User: The target is a phage tail protein: MGIARYEETQVYTLGFTTSAYGDTVTTKTLKFESKAEIKEVKNDLRITDKYRVYTGLINFVFNFTPYTRDMYDNQNLYSIVWRNHDWRIDSAIESNDRMKVTFLCYHNDPSTQV

The starting minibinder is: SPEILDYNIMMMLAAEFPPAQRAKLRARLSRFRAYLRANGIKNARDVEADGNEERTKAFLRQLLAQ

Folding the sequences together gives this model.
Amino acid sequence: MGIARYEETQVYTLGFTTSAYGDTVTTKTLKFESKAEIKEVKNDLRITDKYRVYTGLINFVFNFTPYTRDMYDNQNLYSIVWRNHDWRIDSAIESNDRMKVTFLCYHNDPSTQV
Amino acid sequence: SPEILDYNIMMMLAAEFPPAQRAKLRARLSRFRAYLRANGIKNARDVEADGNEERTKAFLRQLLAQ
Repeated sequence: MGIARYEETQVYTLGFTTSAYGDTVTTKTLKFESKAEIKEVKNDLRITDKYRVYTGLINFVFNFTPYTRDMYDNQNLYSIVWRNHDWRIDSAIESNDRMKVTFLCYHNDPSTQV
Repeated sequence: SPEILDYNIMMMLAAEFPPAQRAKLRARLSRFRAYLRANGIKNARDVEADGNEERTKAFLRQLLAQ
């Protein structure tokens, strides 16, 4: 079908702190950098209405390592930075040969909030 | 691809190093790949085995010192 598209990503862990003025502040800390295969999500009948508010859905395919295993086990604690967007993990699938892990990710388009 | 896997192994092990040092390691990927071949490391699991992680990190520090 085509040549696999590998691009650099930065993976951050997420934390929440309170500012001096009482506001909740989301912090992110770089955990590691990695190349990942980028697969855009096609019209998939499994896509539900809940994704209609997102501007994009991306499958990031990573090598299976201790770091991506931790992402698999703790999906809500990570974001993936790619093309100036913070991508959050919706779900993950480990490949049959246990050499890869795929994260289905989304980001919110702030201009389309309902 | 085997180069991408080797790159990602290096960057996983280098996650604790500052950005400038990670950039030096990227420039020296070919030497890191030669180390992996010489030590029979084919995947991330091999890195975790038999003390390979500590030896491989020590090699990365040697690359940084050059």

Every structure and binding effect here comes from computational prediction rather than measurement.

Does the binder replacement R22→K improve binding, or is it a liability?

Model: It is predicted to improve binding, so this candidate becomes the working design. In the binder's second helix, arginine and lysine both form a salt bridge with target E33. The shorter lysine may fit more comfortably, but the contacts alone don't explain the gain.

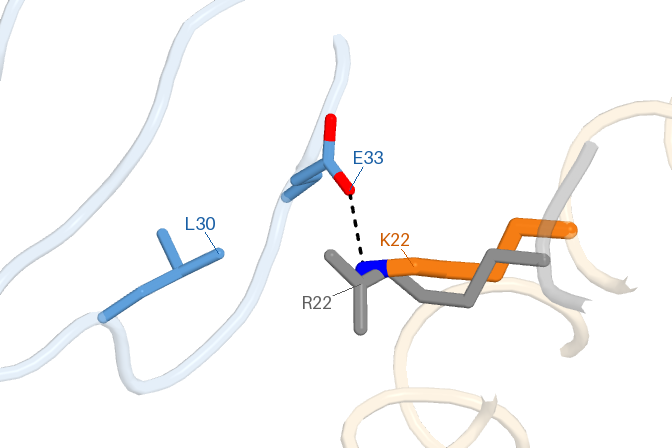
R22→K near target L30 and E33, with the old side chain gray, the new one orange and target residues blue. Each close-up shows one of several predicted models, with close polar atoms joined by dashes; only those that persist from model to model count as bonds in the text.

User: Say what I4→K, A44→V and E48→D do to the interaction with the target.

Model: They are predicted to loosen it greatly and are dropped. In the working design, I4 in the first helix rests against target Y6 and K35. In the third helix, A44 meets target T65, while E48 touches target P66 and pairs with R69. The candidate has no reliable placement. Repulsion near K35, valine's bulk or aspartate's shorter reach could each contribute.

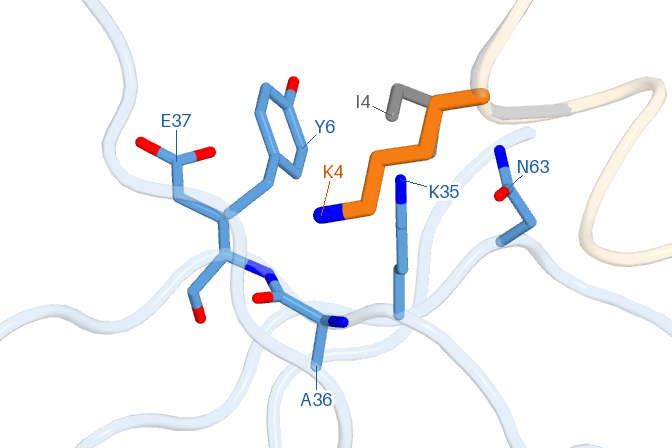
I4→K overlaid on the earlier pose, near target Y6 and K35.

User: Would you expect L5→M, Y7→V and A15→G to destabilise the complex?

Model: Yes, it is likely much less stable, so the working design stays. Binder L5 lies against target N63, binder Y7 hydrogen-bonds to target E8 and leans on K35, and the binder's loop residue A15 nestles against target F32 and Y67. The candidate's binding position is uncertain. Valine lacks tyrosine's hydroxyl and glycine lacks alanine's methyl, though neither loss is tested alone.

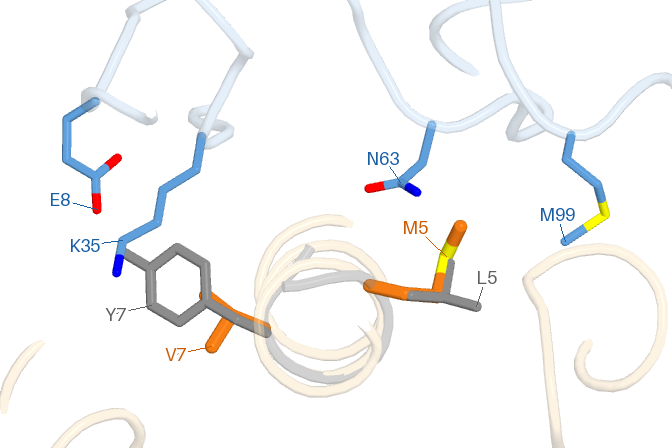
Y7→V and L5→M on the earlier pose, near target E8, K35 and N63.

User: Does K22→L improve binding, or is it a liability?

Model: It's a serious predicted liability, and K22 stays. Lysine forms a salt bridge with target E33, whereas leucine only grazes that residue. Since arginine also makes the bridge, positive charge seems to be what matters here.

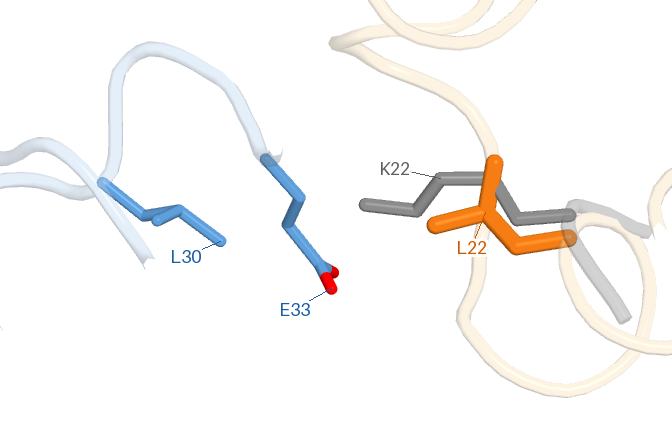
K22→L beside target L30 and E33.

User: Say what L5→I and M12→K do to the interaction.

Model: They loosen it sharply in the prediction, so neither is kept. Binder L5 contacts target N63, and M12, also in the first helix, covers target T65, P66 and Y67. No dependable arrangement emerges afterward. Lysine's charge may suit that uncharged patch poorly, although the branched isoleucine could share the blame.

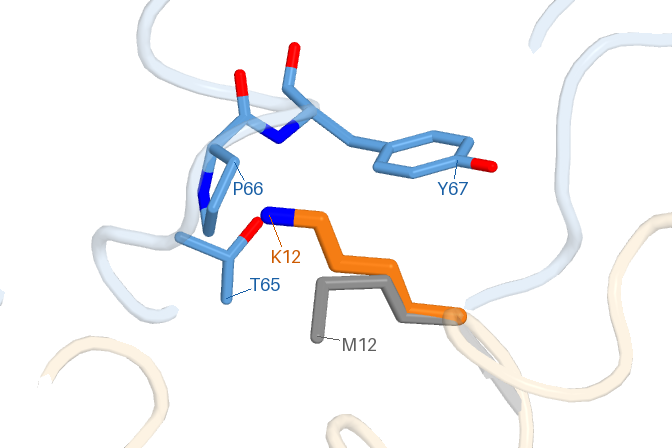
M12→K on the earlier pose, with target T65, P66 and Y67.

User: Would you expect A15→D to destabilise the complex?

Model: Yes, it is likely destabilised severely, and alanine stays. Its methyl group fits against the aromatic target residues F32 and Y67, while the aspartate version cannot be placed with confidence. Pushing a larger, charged group away from water and against those rings is probably costly.

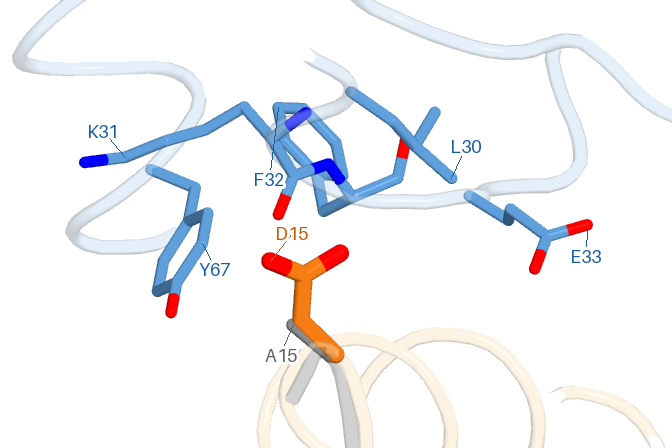
A15→D on the earlier pose, near target F32, E33 and Y67.

User: Do I4→L, N8→M and A44→P improve binding, or are they a liability?

Model: They're predicted to be a major liability and are discarded. Binder N8, in the first helix, hydrogen-bonds to target S34, N63 and the backbone of K35, while binder I4 and A44 supply packing. The candidate finds no convincing fit. Methionine cannot reproduce those bonds, leucine changes the packing shape and proline constrains the backbone, so several causes are plausible.

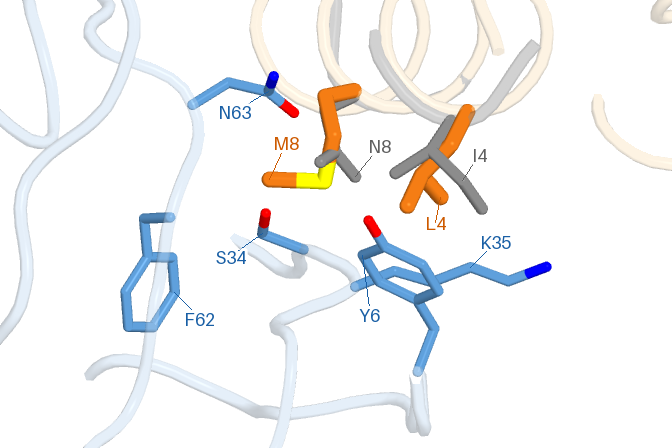
N8→M and I4→L on the earlier pose, near target Y6, S34, K35 and N63.

User: Say what Y7→V and R26→T do to the interaction.

Model: The modelled interaction is far looser, so the working design stands. Binder Y7 engages target E8 and K35, and R26 in the second helix forms a salt bridge with target E33. The new contacts are uncertain. Both replacements remove a partner for an acidic target residue, which may explain the loss, but their effects can't be separated.

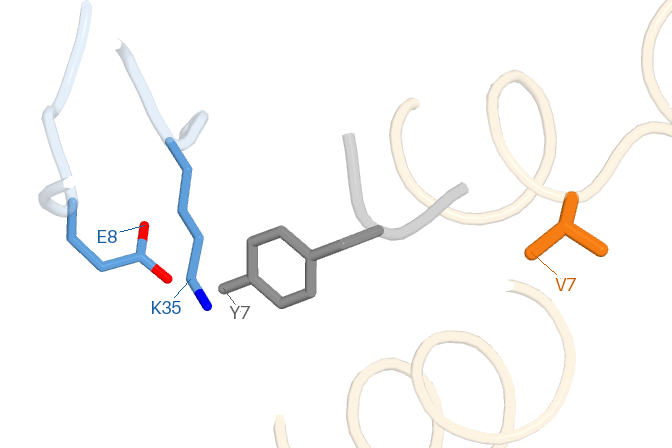
Y7→V on the earlier pose, beside target E8 and K35.

User: Would you expect S1→Y and N8→H to destabilise the complex?

Model: Yes, likely by a wide margin, and neither carries forward. S1, at the binder's tip, only brushes target Y6, whereas binder N8 bonds to target S34, K35 and N63. The candidate has no clear docking position. Histidine's ring may not match asparagine's bonding geometry, though the added tyrosine could also interfere.

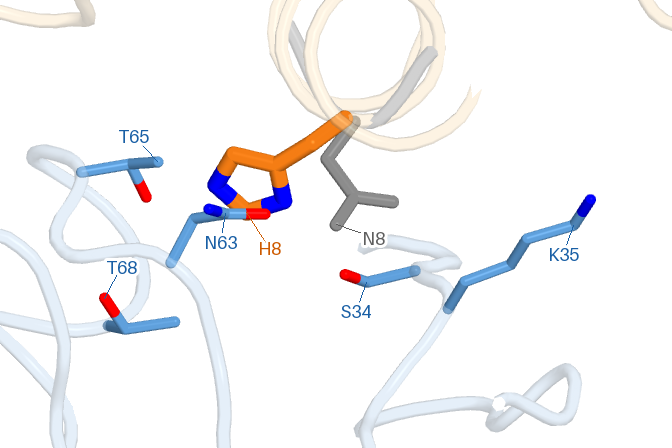
N8→H on the earlier pose, among target S34, K35 and N63.

User: Do L5→Y, A15→I and E48→R improve binding, or are they a liability?

Model: They're a large computed liability and are set aside. Binder L5 meets target N63, binder A15 meets target F32 and Y67, and binder E48 touches target P66 and pairs with R69. No trustworthy complex is predicted afterward. Arginine could turn attraction to R69 into repulsion, and the other two larger side chains may crowd the interface.

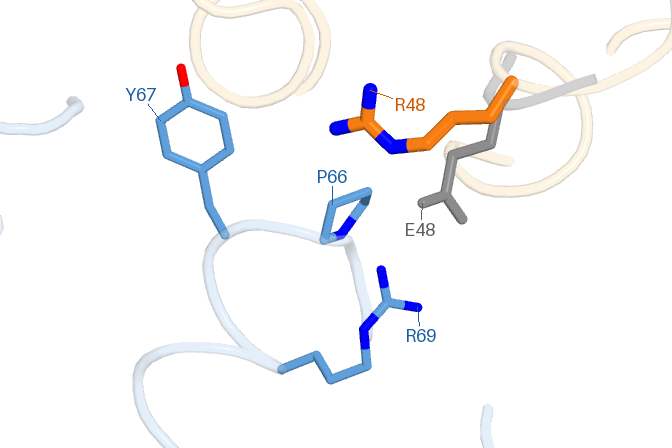
E48→R on the earlier pose, near target P66, Y67 and R69.

User: Say what I4→E, N8→D and E48→D do to the interaction.

Model: They are expected to loosen it drastically, leaving the working design unchanged. The candidate's placement is unresolved, so the reasons are inferred. Glutamate puts a charge where isoleucine lies against target Y6 and K35. Aspartate at binder position 8 lacks asparagine's hydrogen-bond donor, and at 48 it may fall short of target R69.

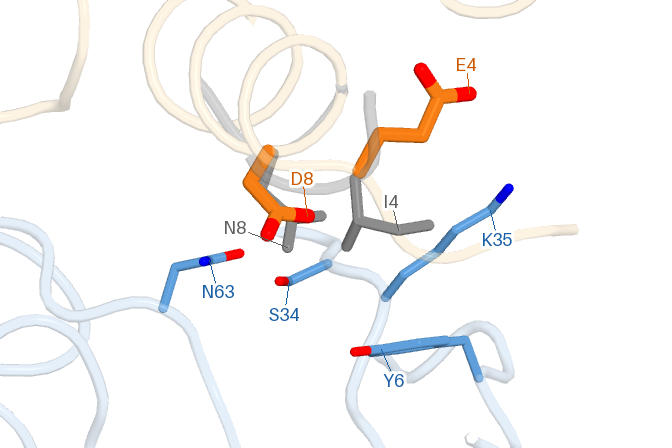
N8→D and I4→E on the earlier pose, near target Y6, S34, K35 and N63.

User: Would you expect L5→D and M12→Y to destabilise the complex?

Model: No, the complex is likely stabilised, and both join K22 in the working design. Where leucine simply rests on target N63, binder D5 hydrogen-bonds to it and adds a salt bridge with target K100. Binder Y12 covers target T65, P66 and Y67 as methionine does, perhaps fitting better because aromatic rings stack well on proline. Elsewhere, binder N43 gains contact with target M99, and binder N8 loses its packing against target S34 but keeps the hydrogen bond. Neither replacement can take sole credit.

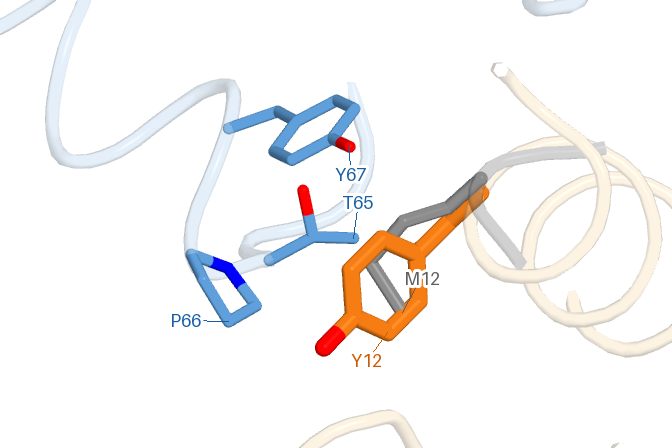
M12→Y against target T65, P66 and Y67.

User: Do Y7→D, E16→K and E48→P improve binding, or are they a liability?

Model: They're a heavy liability in the prediction, and none is retained. Binder Y7 engages target E8 and K35, the binder's loop residue E16 skims target Y67, and binder E48 meets target P66. The candidate settles into no definite position. Aspartate may repel E8 and proline may disturb the third helix, while lysine's part is unclear.

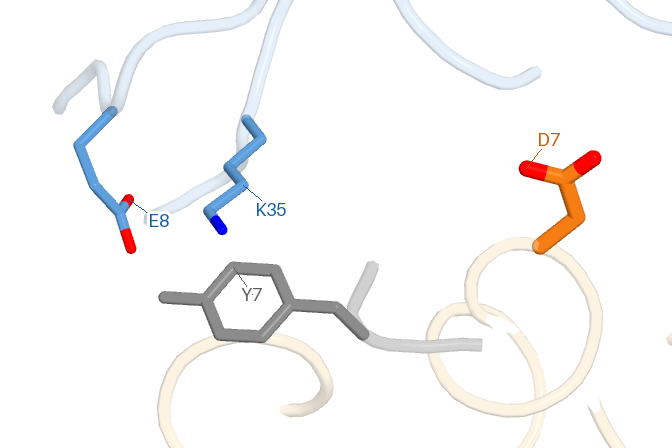
Y7→D on the earlier pose, beside target E8 and K35.

User: Say what N8→Y does to the interaction.

Model: It is predicted to loosen it greatly, so N8 remains. Asparagine's small amide bonds to target S34, N63 and the K35 backbone, whereas tyrosine leaves the binder without a reliable placement. The ring is probably too large for this polar site and cannot make the same bonds.

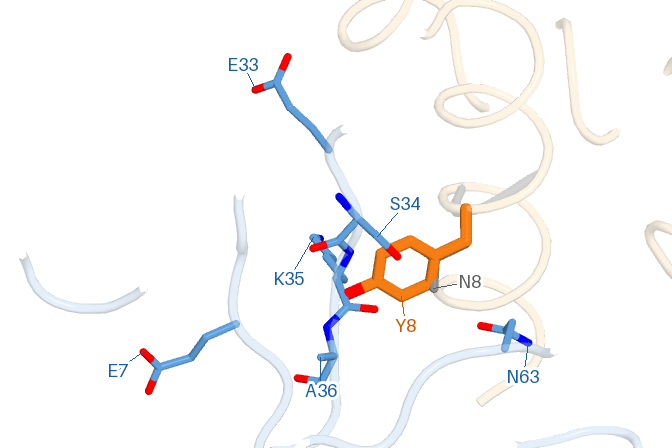
N8→Y on the earlier pose, among target S34, K35 and N63.

User: Would you expect L29→F, A44→G and E48→T to destabilise the complex?

Model: No, it is likely stabilised, and all three enter the working design. Position 29, in the binder's second helix, has no consistent target contact before or after. Binder G44 trades alanine's packing on target T65 for glancing contact with F64 and P66, and binder T48 keeps glutamate's contact with P66. Smaller side chains might let the third helix settle better, but the contacts don't explain the gain or single out a replacement.

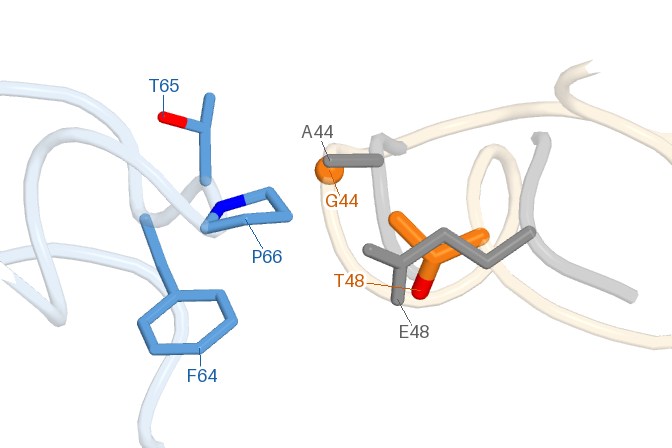
A44→G and E48→T near target F64, T65 and P66.

User: Does N8→S improve binding, or is it a liability?

Model: It's a severe predicted liability and is not adopted. In the working design, N8 both packs against and hydrogen-bonds to target S34, K35 and N63. With serine, the bound arrangement is uncertain. Serine is polar but probably too short to span those partners, so avoiding bulk is evidently not enough.

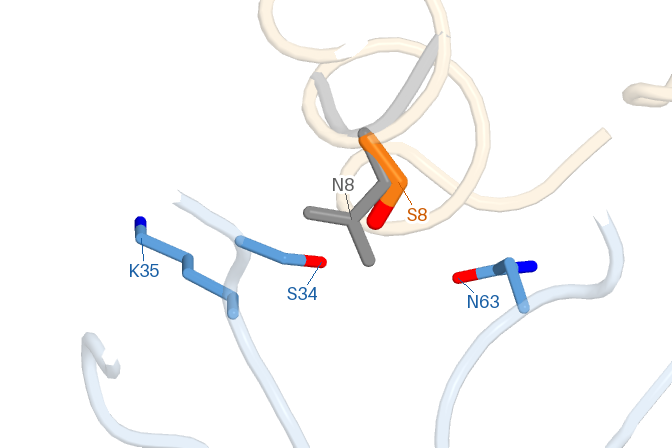
N8→S on the earlier pose, among target S34, K35 and N63.

User: Which design comes out best overall?

Model: The one carrying L5→D, M12→Y, R22→K, L29→F, A44→G and E48→T, which is predicted to bind far better than the start and has a confidently modelled interface.

Its sequence is: SPEIDDYNIMMYLAAEFPPAQKAKLRARFSRFRAYLRANGIKNGRDVTADGNEERTKAFLRQLLAQ

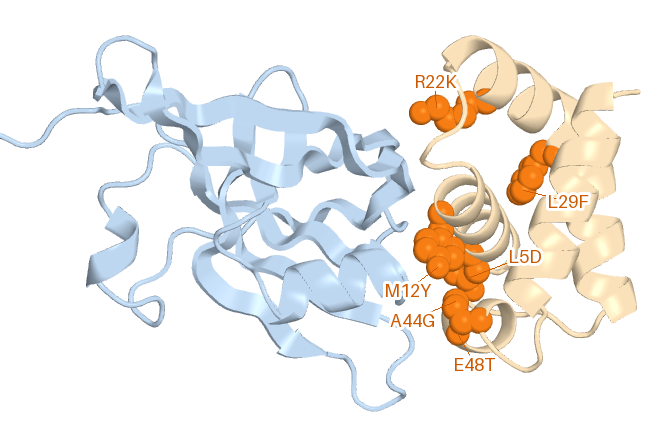
The final complex, with the target pale blue, the binder pale orange and side chains that differ from the start as orange spheres.

User: What does this target want from a binder?

Model: The predictions favor a first helix built around asparagine at position 8, bonding to target S34, K35 and N63. Around it, binder I4 packs against target Y6 and K35, binder Y7 bonds to target E8, and binder M11 rests on target E33. They also favor, as a pair, aspartate at 5 facing target N63 and K100, and tyrosine at 12 over target T65, P66 and Y67.

Beyond that helix, they favor a small, nonpolar alanine at 15 against target F32 and Y67, and positive charges at 22 and 26 for target E33, with lysine preferred at 22. Glycine at 44 and threonine at 48, near target P66, are supported only together with binder F29. Binder N43 meets target M99, and binder R45 pairs with target E94 and contacts F64 and the like-charged R98, though neither binder position is varied.

The clearest things to avoid, each predicted to be damaging alone, are tyrosine or serine at 8, aspartate at 15 and leucine in place of the charge at 22. Replacing binder I4 or Y7 also looks risky, but that evidence comes only from combined replacements.